# Reading antibody swaps against a metal-sulfur cluster assembly factor

The target was a metal-sulfur cluster assembly factor from Mucilaginibacter, possibly a single domain of it.

Target sequence: MIEIAITDPQYQEKLLLMEMLSIVKDPELDLNIVDLGLIYGVSFDLQEKKISILMTLSTPACPAGDYIRSAVEMTAEKAFPAFTIAIEITFTPAWSADMISEMGRQELGW

Starting antibody Fv, numbered sequentially along each chain: VH: EVQLVESGGGLVKPGGSLKLSCAASGFTFSSSSMSWVRQTPEKRLEWVAMISSFLGGKYYPDSVKGRFTISRDNAKNTLYLQMSSLRSEDTAMYYCARDHKLLGFQYWGQGTLVTVSS VL: DIQMTQSPASQSASLGESVTITCLASQTITDFLAWYQQKPGKSPQLLIYAADKLRDGVPSRFSGSGSGTKFSFKISSLQAEDFVSYYCQQSYSLPKTFGGGTKLEIK

Computed backbone of the complex, before any changes:
């Protein structure tokens, strides 16, 4: 999970967004995308009313990729209906199992 | 205790058909991805079909695509492999396996032998 | 398709020694690699997943390492029951593919 500084001017908004995103699961790995470490960053542009989400997938040809992207978009729109949502998929860095959170590792039985 | 038990193997001539079954117990079958993996007489392992827990997607390598069909009956906890247009190179021990992309083939059955010979 | 090149095809060793088996992927598979043990007349059994995670109940003398394209599997302090066959397998992309196997034989 990304760290959000308590001094961040958008601390409350980013925290809410990350909490909402934790309901989105990767159906192939059977774990929510926040605990998987798929969210690399979130940012709010208050002037343009735009939320940018930088994220990855477990593999580039993930069959569930379009589903996950759509679920992220819908979840962010629900949390912040006045904002437009921009999602960027990156594999830099490539995802690895080491990005799974402590809670996610417990759920997988590590 | 997880159990996977294959059946339906046997001797069949080239061009013939055969349907394999795999009875599953000890886990939530309907929410699990399942695969068939075969082992040739040369001991090579080859994945030959998967049915995904995500929307029931069915996937095959080119070597069997169009000839093999994977299916499942969640009410009977049973996985199937329908094989047609069989060739001598399809001769193998066929295993049923519980599949997970990251956690691997977690459980395997004991296999059912398919021999394709004149 | 991702080709998995496993080496060696066979290896001789003595009880108490250590051996290392290598798998090379033809393109990156990140850490989506599993290792299986197969005893004669039995189905393969998962030992290691995600390149370096031991399955519950697998003895600690087994270990895995690597990411990207090069992976290693090590058995420390070989026991009699370890002289069987081993396979790697990638699940990064379909088709899922296996290495050619390594038969471990007692010297």
């Amino acid at each position: 999970m990304i760290e959000i500084a308590i001094t961040d001017p958008q601390y409350q908004e980013k925290l809410l967004l990350m909490e909402m995103l934790s309901i989105v699961k990767d159906p192939e790995l059977d774990l929510n995308i926040v605990d998987l470490g798929l969210i690399y960053g979130v940012s709010f542009d208050l002037q343009e009313k735009k939320i940018s989400i930088l994220m990855t997938l477990s593999t580039p040809a993930c069959p569930a990729g379009d589903y996950i992207r759509s679920a992220v978009e819908m979840t962010a729109e629900k949390a912040f209906p006045a904002f437009t949502i921009a999602i960027e998929i990156t594999f830099t860095p490539a995802w690895s199992a080491d990005m799974i959170s402590e809670m996610g590792r417990q759920e997988l039985g590590w | 205790e997880v159990q996977l038990v294959e059946s339906g193997g046997g001797l069949v001539k080239p061009g013939g058909s055969l349907k394999l079954s795999c009875a599953a117990s000890g886990f939530t079958f309907s929410s699990s991805s399942m695969s068939w993996v075969r082992q040739t007489p040369e001991k090579r392992l080859e994945w030959v079909a998967m049915i995904s827990s995500f929307l029931g997607g069915k996937y095959y390598p080119d070597s069997v695509k169009g000839r093999f069909t994977i299916s499942r009956d969640n009410a009977k906890n049973t996985l199937y492999l329908q094989m047609s247009s069989l060739r001598s190179e399809d001769t193998a021990m066929y295993y049923c396996a519980r599949d997970h992309k990251l956690l691997g083939f977690q459980y395997w059955g004991q296999g059912t032998l398919v021999t394709v010979s004149s | 398709d991702i080709q998995m090149t496993q080496s060696p095809a066979s290896q001789s060793a003595s009880l108490g020694e250590s051996v290392t088996i290598t798998c090379l992927a033809s393109q990156t598979i990140t850490d989506f690699l599993a290792w299986y043990q197969q005893k004669p007349g039995k189905s393969p059994q998962l030992l290691i997943y995600a390149a370096d995670k031991l399955r519950d109940g697998v003895p600690s003398r087994f270990s895995g390492s690597g990411s990207g394209t090069k992976f290693s599997f090590k058995i420390s302090s070989l026991q009699a029951e370890d002289f069987v066959s081993y396979y790697c397998q990638q699940s990064y992309s379909l088709p899922k593919t296996f290495g050619g196997g390594t038969k471990l034989e007692i010297k």

All structures and binding effects here were computed, and only experiments could confirm them.

## 1. Heavy-chain F54Y / light-chain K53F

The starting antibody was the first template, the running best on which swaps were made. Its heavy-chain F54, in CDR-H2, packed against target P27, A64 and Y67. Light-chain K53, in CDR-L2, formed a salt bridge with target D98 and lay against W110.

The pair was predicted to diminish binding greatly, so the template stayed. Both new rings kept the packing, but phenylalanine could not form the salt bridge. Either that loss or a hydroxyl on the largely nonpolar patch at heavy-chain 54 may have been responsible.

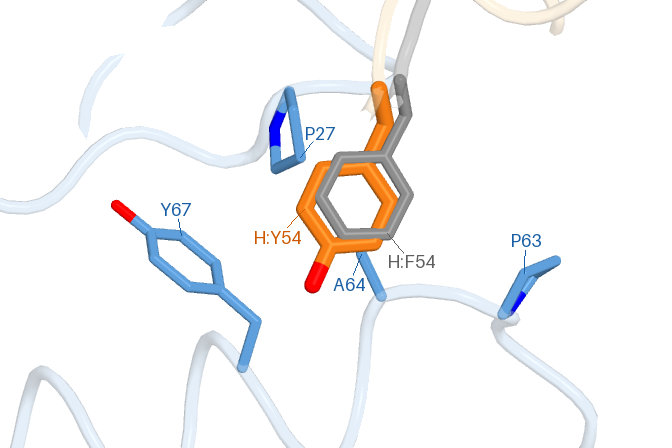
Heavy-chain F54Y near target P27, P63, A64 and Y67, with the old side chain gray, the new one orange and target residues blue. Here and below, any dashes link polar atoms that lie close in one sampled model; the text follows the consensus of the predictions, so the two can differ.

## 2. Heavy-chain K101H / light-chain F32T

Heavy-chain K101, in CDR-H3, made a salt bridge to target E28 and hydrogen bonds to S58 and T59. Light-chain F32, in CDR-L1, rested on target S58, T59 and W95.

The predicted loss was large, and the antibody could not be placed reliably. Histidine is shorter than lysine and mostly neutral, while threonine covers far less surface than phenylalanine, so both probably weakened the hold on one target loop.

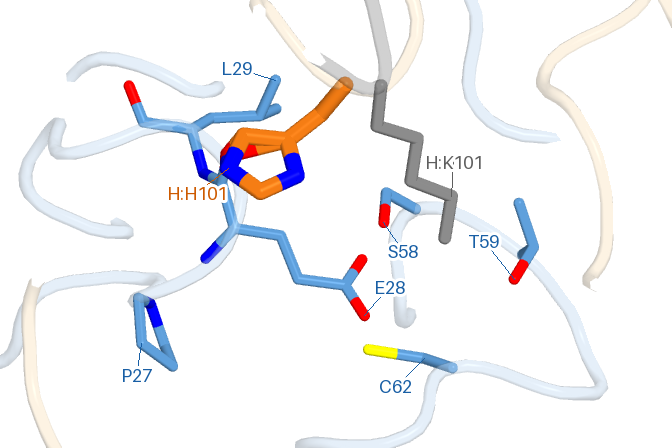
Heavy-chain K101H with target E28, S58, T59 and nearby residues.

## 3. Heavy-chain S53Y / light-chain F32L

Heavy-chain S53, in CDR-H2, only grazed target P27, while light-chain F32 covered target S58, T59 and W95.

This design came out far behind in the prediction. With no dependable binding arrangement, there were no new contacts to read. Leucine is hydrophobic but lacks a flat face, which may have mattered beside target W95.

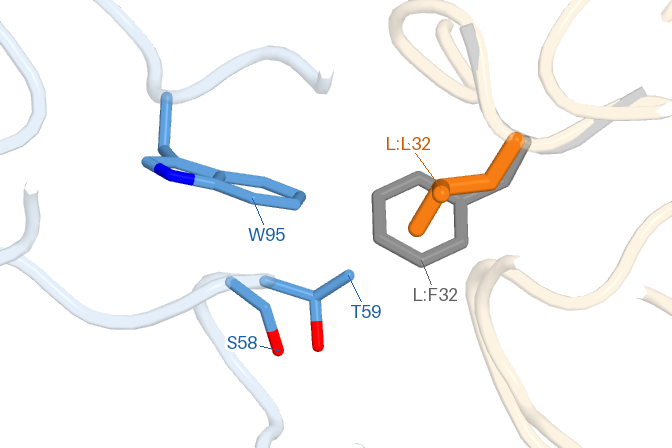
Light-chain F32L beside target S58, T59 and W95.

## 4. Heavy-chain F54L / light-chain Y92F

Heavy-chain F54 spanned target P27, A64 and Y67. Light-chain Y92, in CDR-L3, lay on target T59 and P60.

Predicted affinity decreased. Light-chain F92 preserved its packing, but heavy-chain L54 held only target P27. Reduced coverage was a plausible cost, though the missing tyrosine hydroxyl could also have contributed.

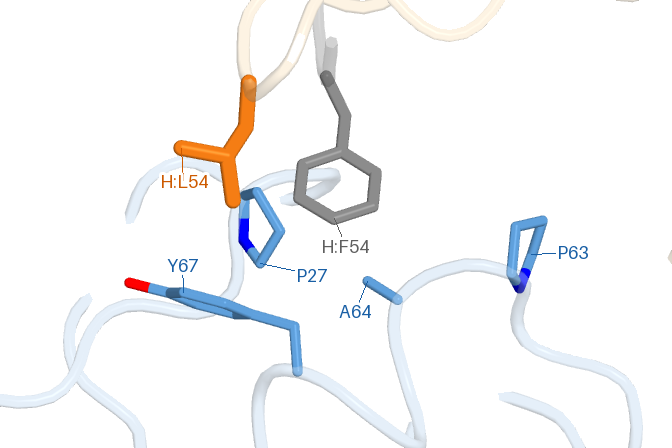
Heavy-chain F54L among target P27, P63, A64 and Y67.

## 5. Heavy-chain L103K / light-chain Y49F

Heavy-chain L103, in CDR-H3, brushed target W110. Light-chain Y49, a framework residue, packed on that tryptophan and hydrogen-bonded to it.

Together the swaps were predicted to boost binding, and this design became the template. Heavy-chain K103 hydrogen-bonded to the backbone of target L108, and light-chain F49 kept the packing without the hydrogen bond. Elsewhere, heavy-chain S53 gained a bond to the target P27 backbone, while heavy-chain K101 lost its bond to target S58. Lysine's long reach to a backbone carbonyl may have helped, but neither swap was tested alone.

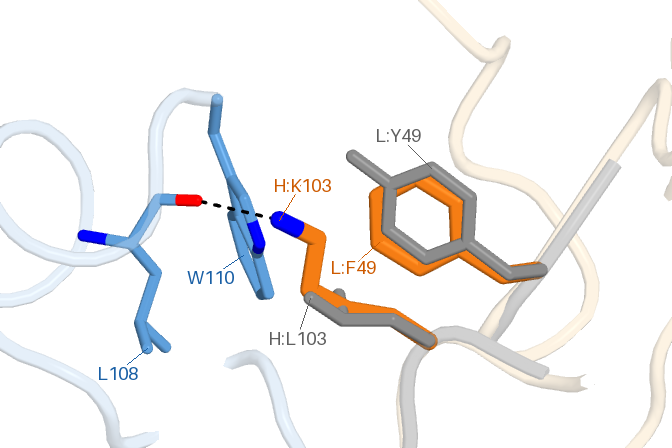
Light-chain Y49F and heavy-chain L103K near target L108 and W110.

## 6. Heavy-chain Y59D / light-chain Y92W

Heavy-chain Y59, in CDR-H2, touched target P63 lightly, and light-chain Y92 packed on target T59 and P60.

A large predicted loss left the template unchanged. Light-chain W92 kept both partners, heavy-chain D59 found no lasting contact, and heavy-chain S53 lost its backbone bond. These modest changes did not explain so large a drop.

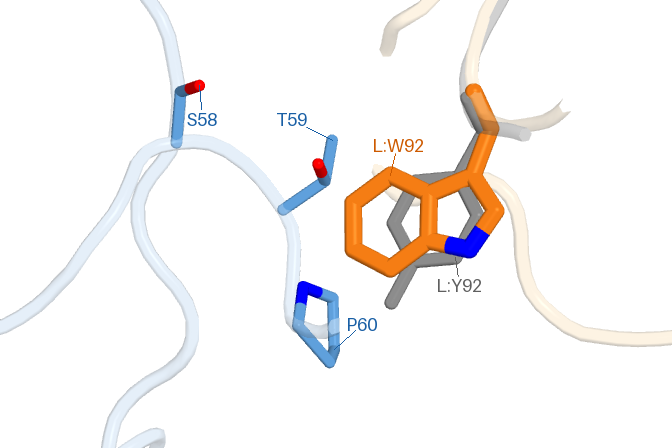
Light-chain Y92W beside target S58, T59 and P60.

## 7. Light-chain F32P/A50Q

Light-chain F32 sat against target S58, T59 and W95. Light-chain A50, in CDR-L2, hardly reached target A97.

The combination was predicted to be very harmful, and no trustworthy complex emerged. Proline removed the aromatic face and may have distorted CDR-L1, while glutamine may have crowded a space that suited alanine.

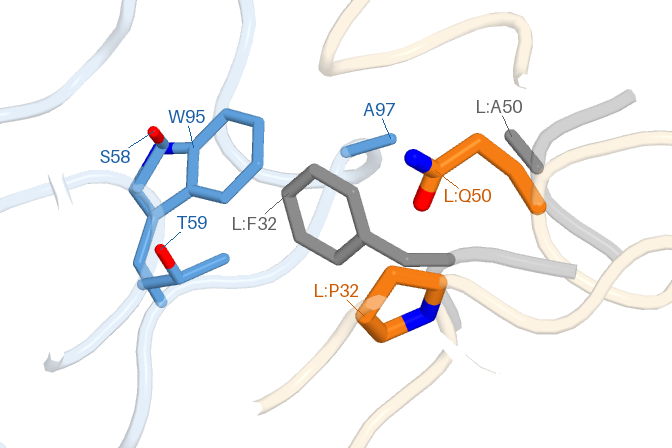
Light-chain F32P/A50Q with target S58, T59, W95 and A97.

## 8. Heavy-chain K101R / light-chain D31S

Heavy-chain K101 paired with target E28 and hydrogen-bonded to T59. Light-chain D31, in CDR-L1, packed on target S96 and bonded to the A97 backbone.

Predicted affinity decreased sharply. Arginine kept lysine's interactions, but light-chain S31 only skimmed the target, and heavy-chain S53 lost its backbone bond. Aspartate may have been the better acceptor for a backbone amide, or arginine's broad tip may have fitted poorly despite its charge.

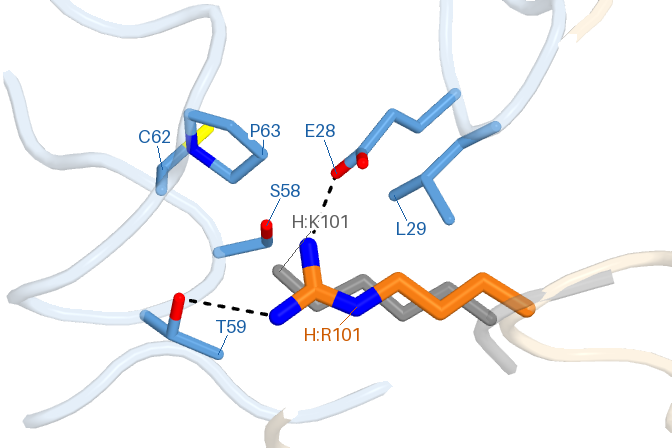
Heavy-chain K101R with target E28, S58, T59 and their neighbors.

## 9. Heavy-chain F54L / light-chain D56N

In this template, heavy-chain F54 contacted target P27, P63, A64 and Y67. Light-chain D56, in CDR-L2, lay at the fringe by target G109.

The design came out behind in the prediction. Light-chain N56 gained a hydrogen bond to the target G109 backbone, but heavy-chain L54 missed target P63. As in design 4, leucine covered less of the patch, suggesting that a broad ring suited it better.

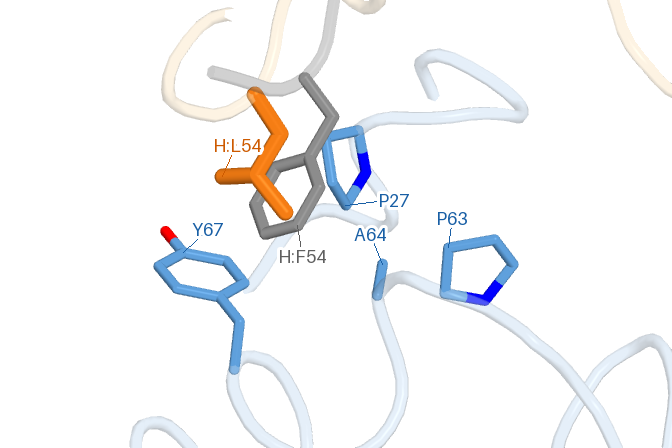
Heavy-chain F54L facing target P27, P63, A64 and Y67.

## 10. Heavy-chain S53Y / light-chain F49Y

Heavy-chain S53 hydrogen-bonded to the target P27 backbone. Light-chain F49, whose swap restored the starting residue, packed on target W110.

These swaps were predicted to diminish binding. Yet heavy-chain Y53 bonded to and packed on target P27, and light-chain Y49 regained its hydrogen bond to target W110. The contacts did not account for the result; a new hydrogen bond may simply replace one made with water.

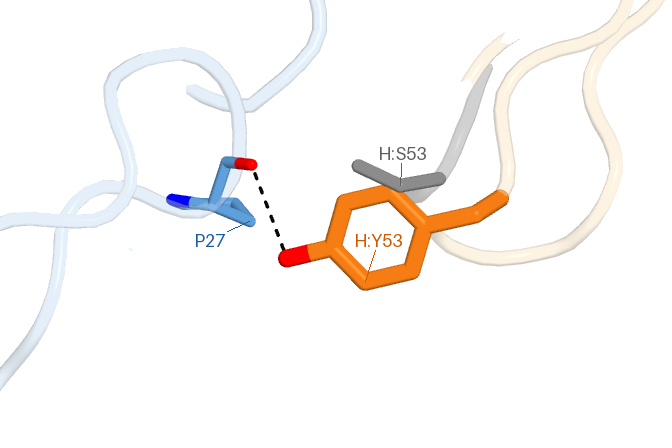
Heavy-chain S53Y next to target P27.

## 11. Light-chain F49Y/Y92F

Light-chain F49 lay against target W110, and light-chain Y92 against target T59 and P60.

The outcome was a large predicted loss. Light-chain F92 kept its packing, but Y49 was left only grazing target W110. Heavy-chain L102 also left target A97, and light-chain K53 lost its salt bridge to target D98. That side of the interface seemed to have loosened, though either swap could have caused it.

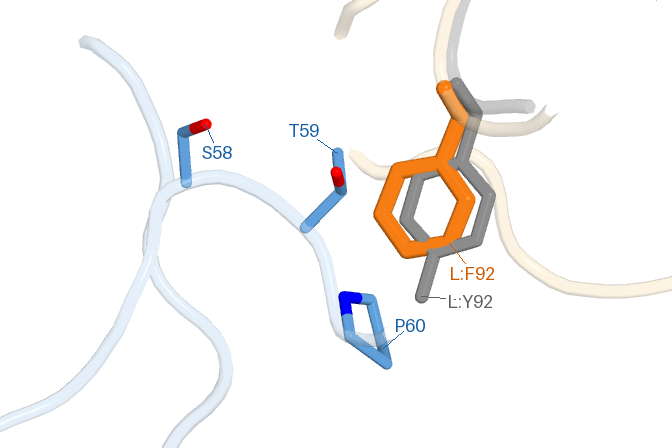
Light-chain Y92F near target S58, T59 and P60.

## 12. Light-chain F32W/Y92R

Light-chain F32 and Y92 both leaned on target T59, with the former also touching target S58 and W95 and the latter P60.

Predicted affinity decreased steeply, and the binding arrangement became uncertain. Tryptophan may have been too bulky, and flexible, charged arginine may have been a poor substitute for a ring against proline.

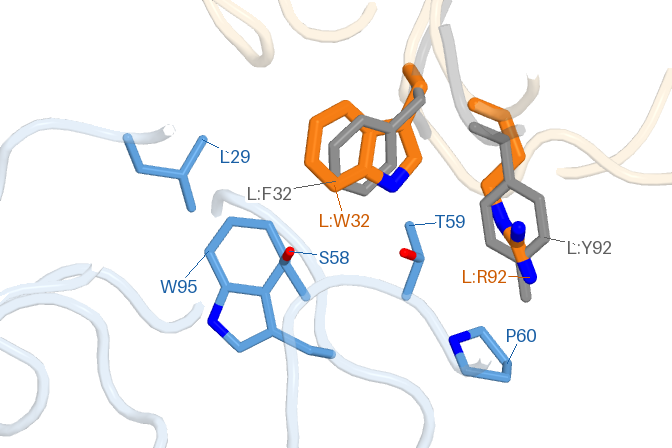
Light-chain F32W/Y92R with target L29, S58, T59, P60 and W95.

## 13. Heavy-chain F54Y / light-chain F32Y

Each swap added a hydroxyl to a contacting ring. Heavy-chain F54 covered target P27, P63, A64 and Y67, and light-chain F32 covered target S58, T59 and W95.

The prediction put this design far behind the template. Heavy-chain Y54 lost target P63, while light-chain Y32 kept its packing and bonded to the target S58 backbone. Heavy-chain F54Y had also featured in design 1's large predicted loss, so the cost of burying its hydroxyl was a reasonable suspect.

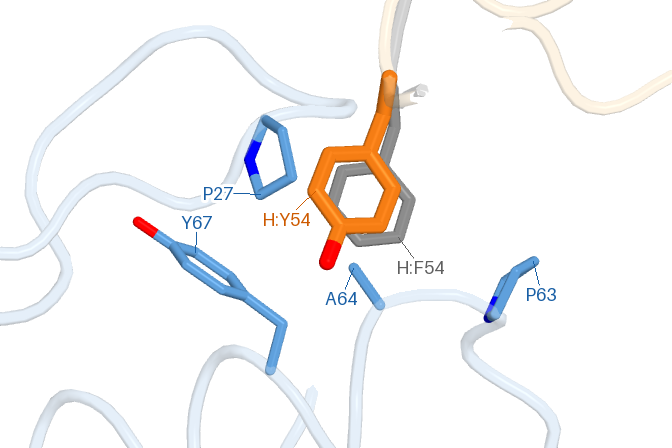
Heavy-chain F54Y against target P27, P63, A64 and Y67.

## 14. Heavy-chain S33L/S52Y

Neither heavy-chain S33, in CDR-H1, nor heavy-chain S52, in CDR-H2, made a consistent contact with the target.

Predicted affinity increased, and both swaps entered the template. Heavy-chain L33 packed on target E28, while heavy-chain Y52 packed on target P27, E28 and A64 and hydrogen-bonded to E28. Nearby, heavy-chain L55 settled onto target P27 and Y67, and heavy-chain K101 gained a backbone-to-backbone bond with target E28. Some contacts disappeared, including heavy-chain F54 with target A64. The larger side chains probably filled empty space around the loop, although their separate contributions were unknown.

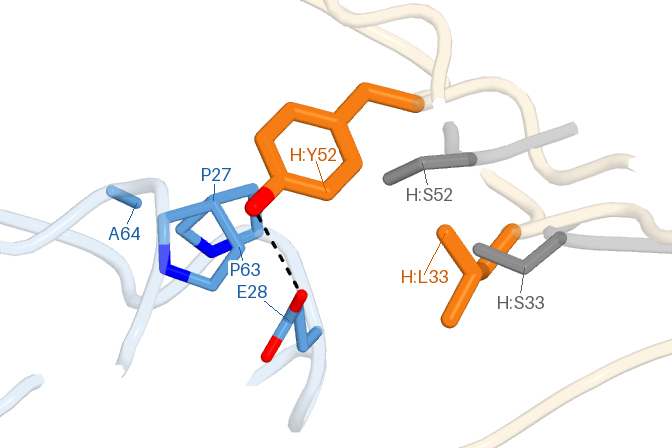
Heavy-chain S33L/S52Y around target P27, E28, P63 and A64.

## 15. Heavy-chain M50Y / light-chain Y92H

Heavy-chain M50, in CDR-H2, made marginal contact with target E28. Light-chain Y92 packed on target T59 and P60 and bonded to T59 through its own backbone.

The pair was predicted to be harmful and was not kept. Heavy-chain Y50 hydrogen-bonded to target E28, but heavy-chain L33 lost its packing there and Y52 its bond, suggesting competition for the glutamate. The smaller light-chain H92 kept target T59 but lost P60.

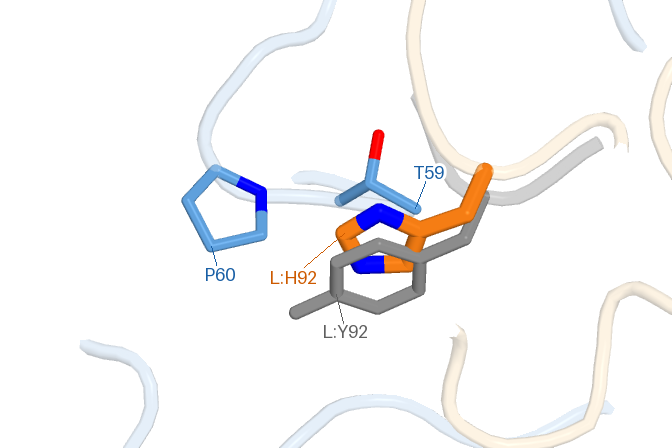
Light-chain Y92H beside target T59 and P60.

## The resulting antibody

Design 14 was the best overall, carrying heavy-chain S33L/S52Y/L103K and light-chain Y49F. It came out far ahead of the starting antibody in the prediction, with a confidently modelled interface.

Final sequence: VH: EVQLVESGGGLVKPGGSLKLSCAASGFTFSSSLMSWVRQTPEKRLEWVAMIYSFLGGKYYPDSVKGRFTISRDNAKNTLYLQMSSLRSEDTAMYYCARDHKLKGFQYWGQGTLVTVSS VL: DIQMTQSPASQSASLGESVTITCLASQTITDFLAWYQQKPGKSPQLLIFAADKLRDGVPSRFSGSGSGTKFSFKISSLQAEDFVSYYCQQSYSLPKTFGGGTKLEIK

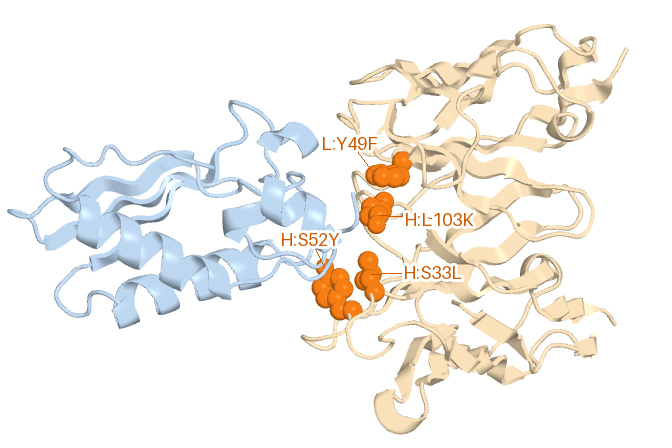
The final complex, with the target pale blue, the antibody pale orange and side chains that differ from the start as orange spheres.

## What this target wants

The predictions favored a close fit around the target loop from P27 to L29. Heavy-chain K101 supplied a positive charge for target E28 while reaching S58 and T59, and heavy-chain H100 bonded to the target L29 backbone. Leucine at heavy-chain 33 and tyrosine at 52 enclosed the glutamate, while heavy-chain F54 and L55 offered nonpolar surface to target P27 and Y67.

Around target S58 to P60 and W95, the predictions favored phenylalanine at light-chain 32 and tyrosine at 92. At the target's C-terminal end, they favored phenylalanine at light-chain 49 against W110, together with lysine at heavy-chain 103 reaching the L108 backbone.

The predictions argued against replacing heavy-chain F54 or K101, or light-chain F32 or Y92, even conservatively, and against crowding target E28 with another tyrosine. Because every swap had a partner, these preferences remained inferences. Added hydrogen bonds alone were a poor guide, and the predicted gains came where previously idle or marginal positions reached the target while the central anchors stayed in place.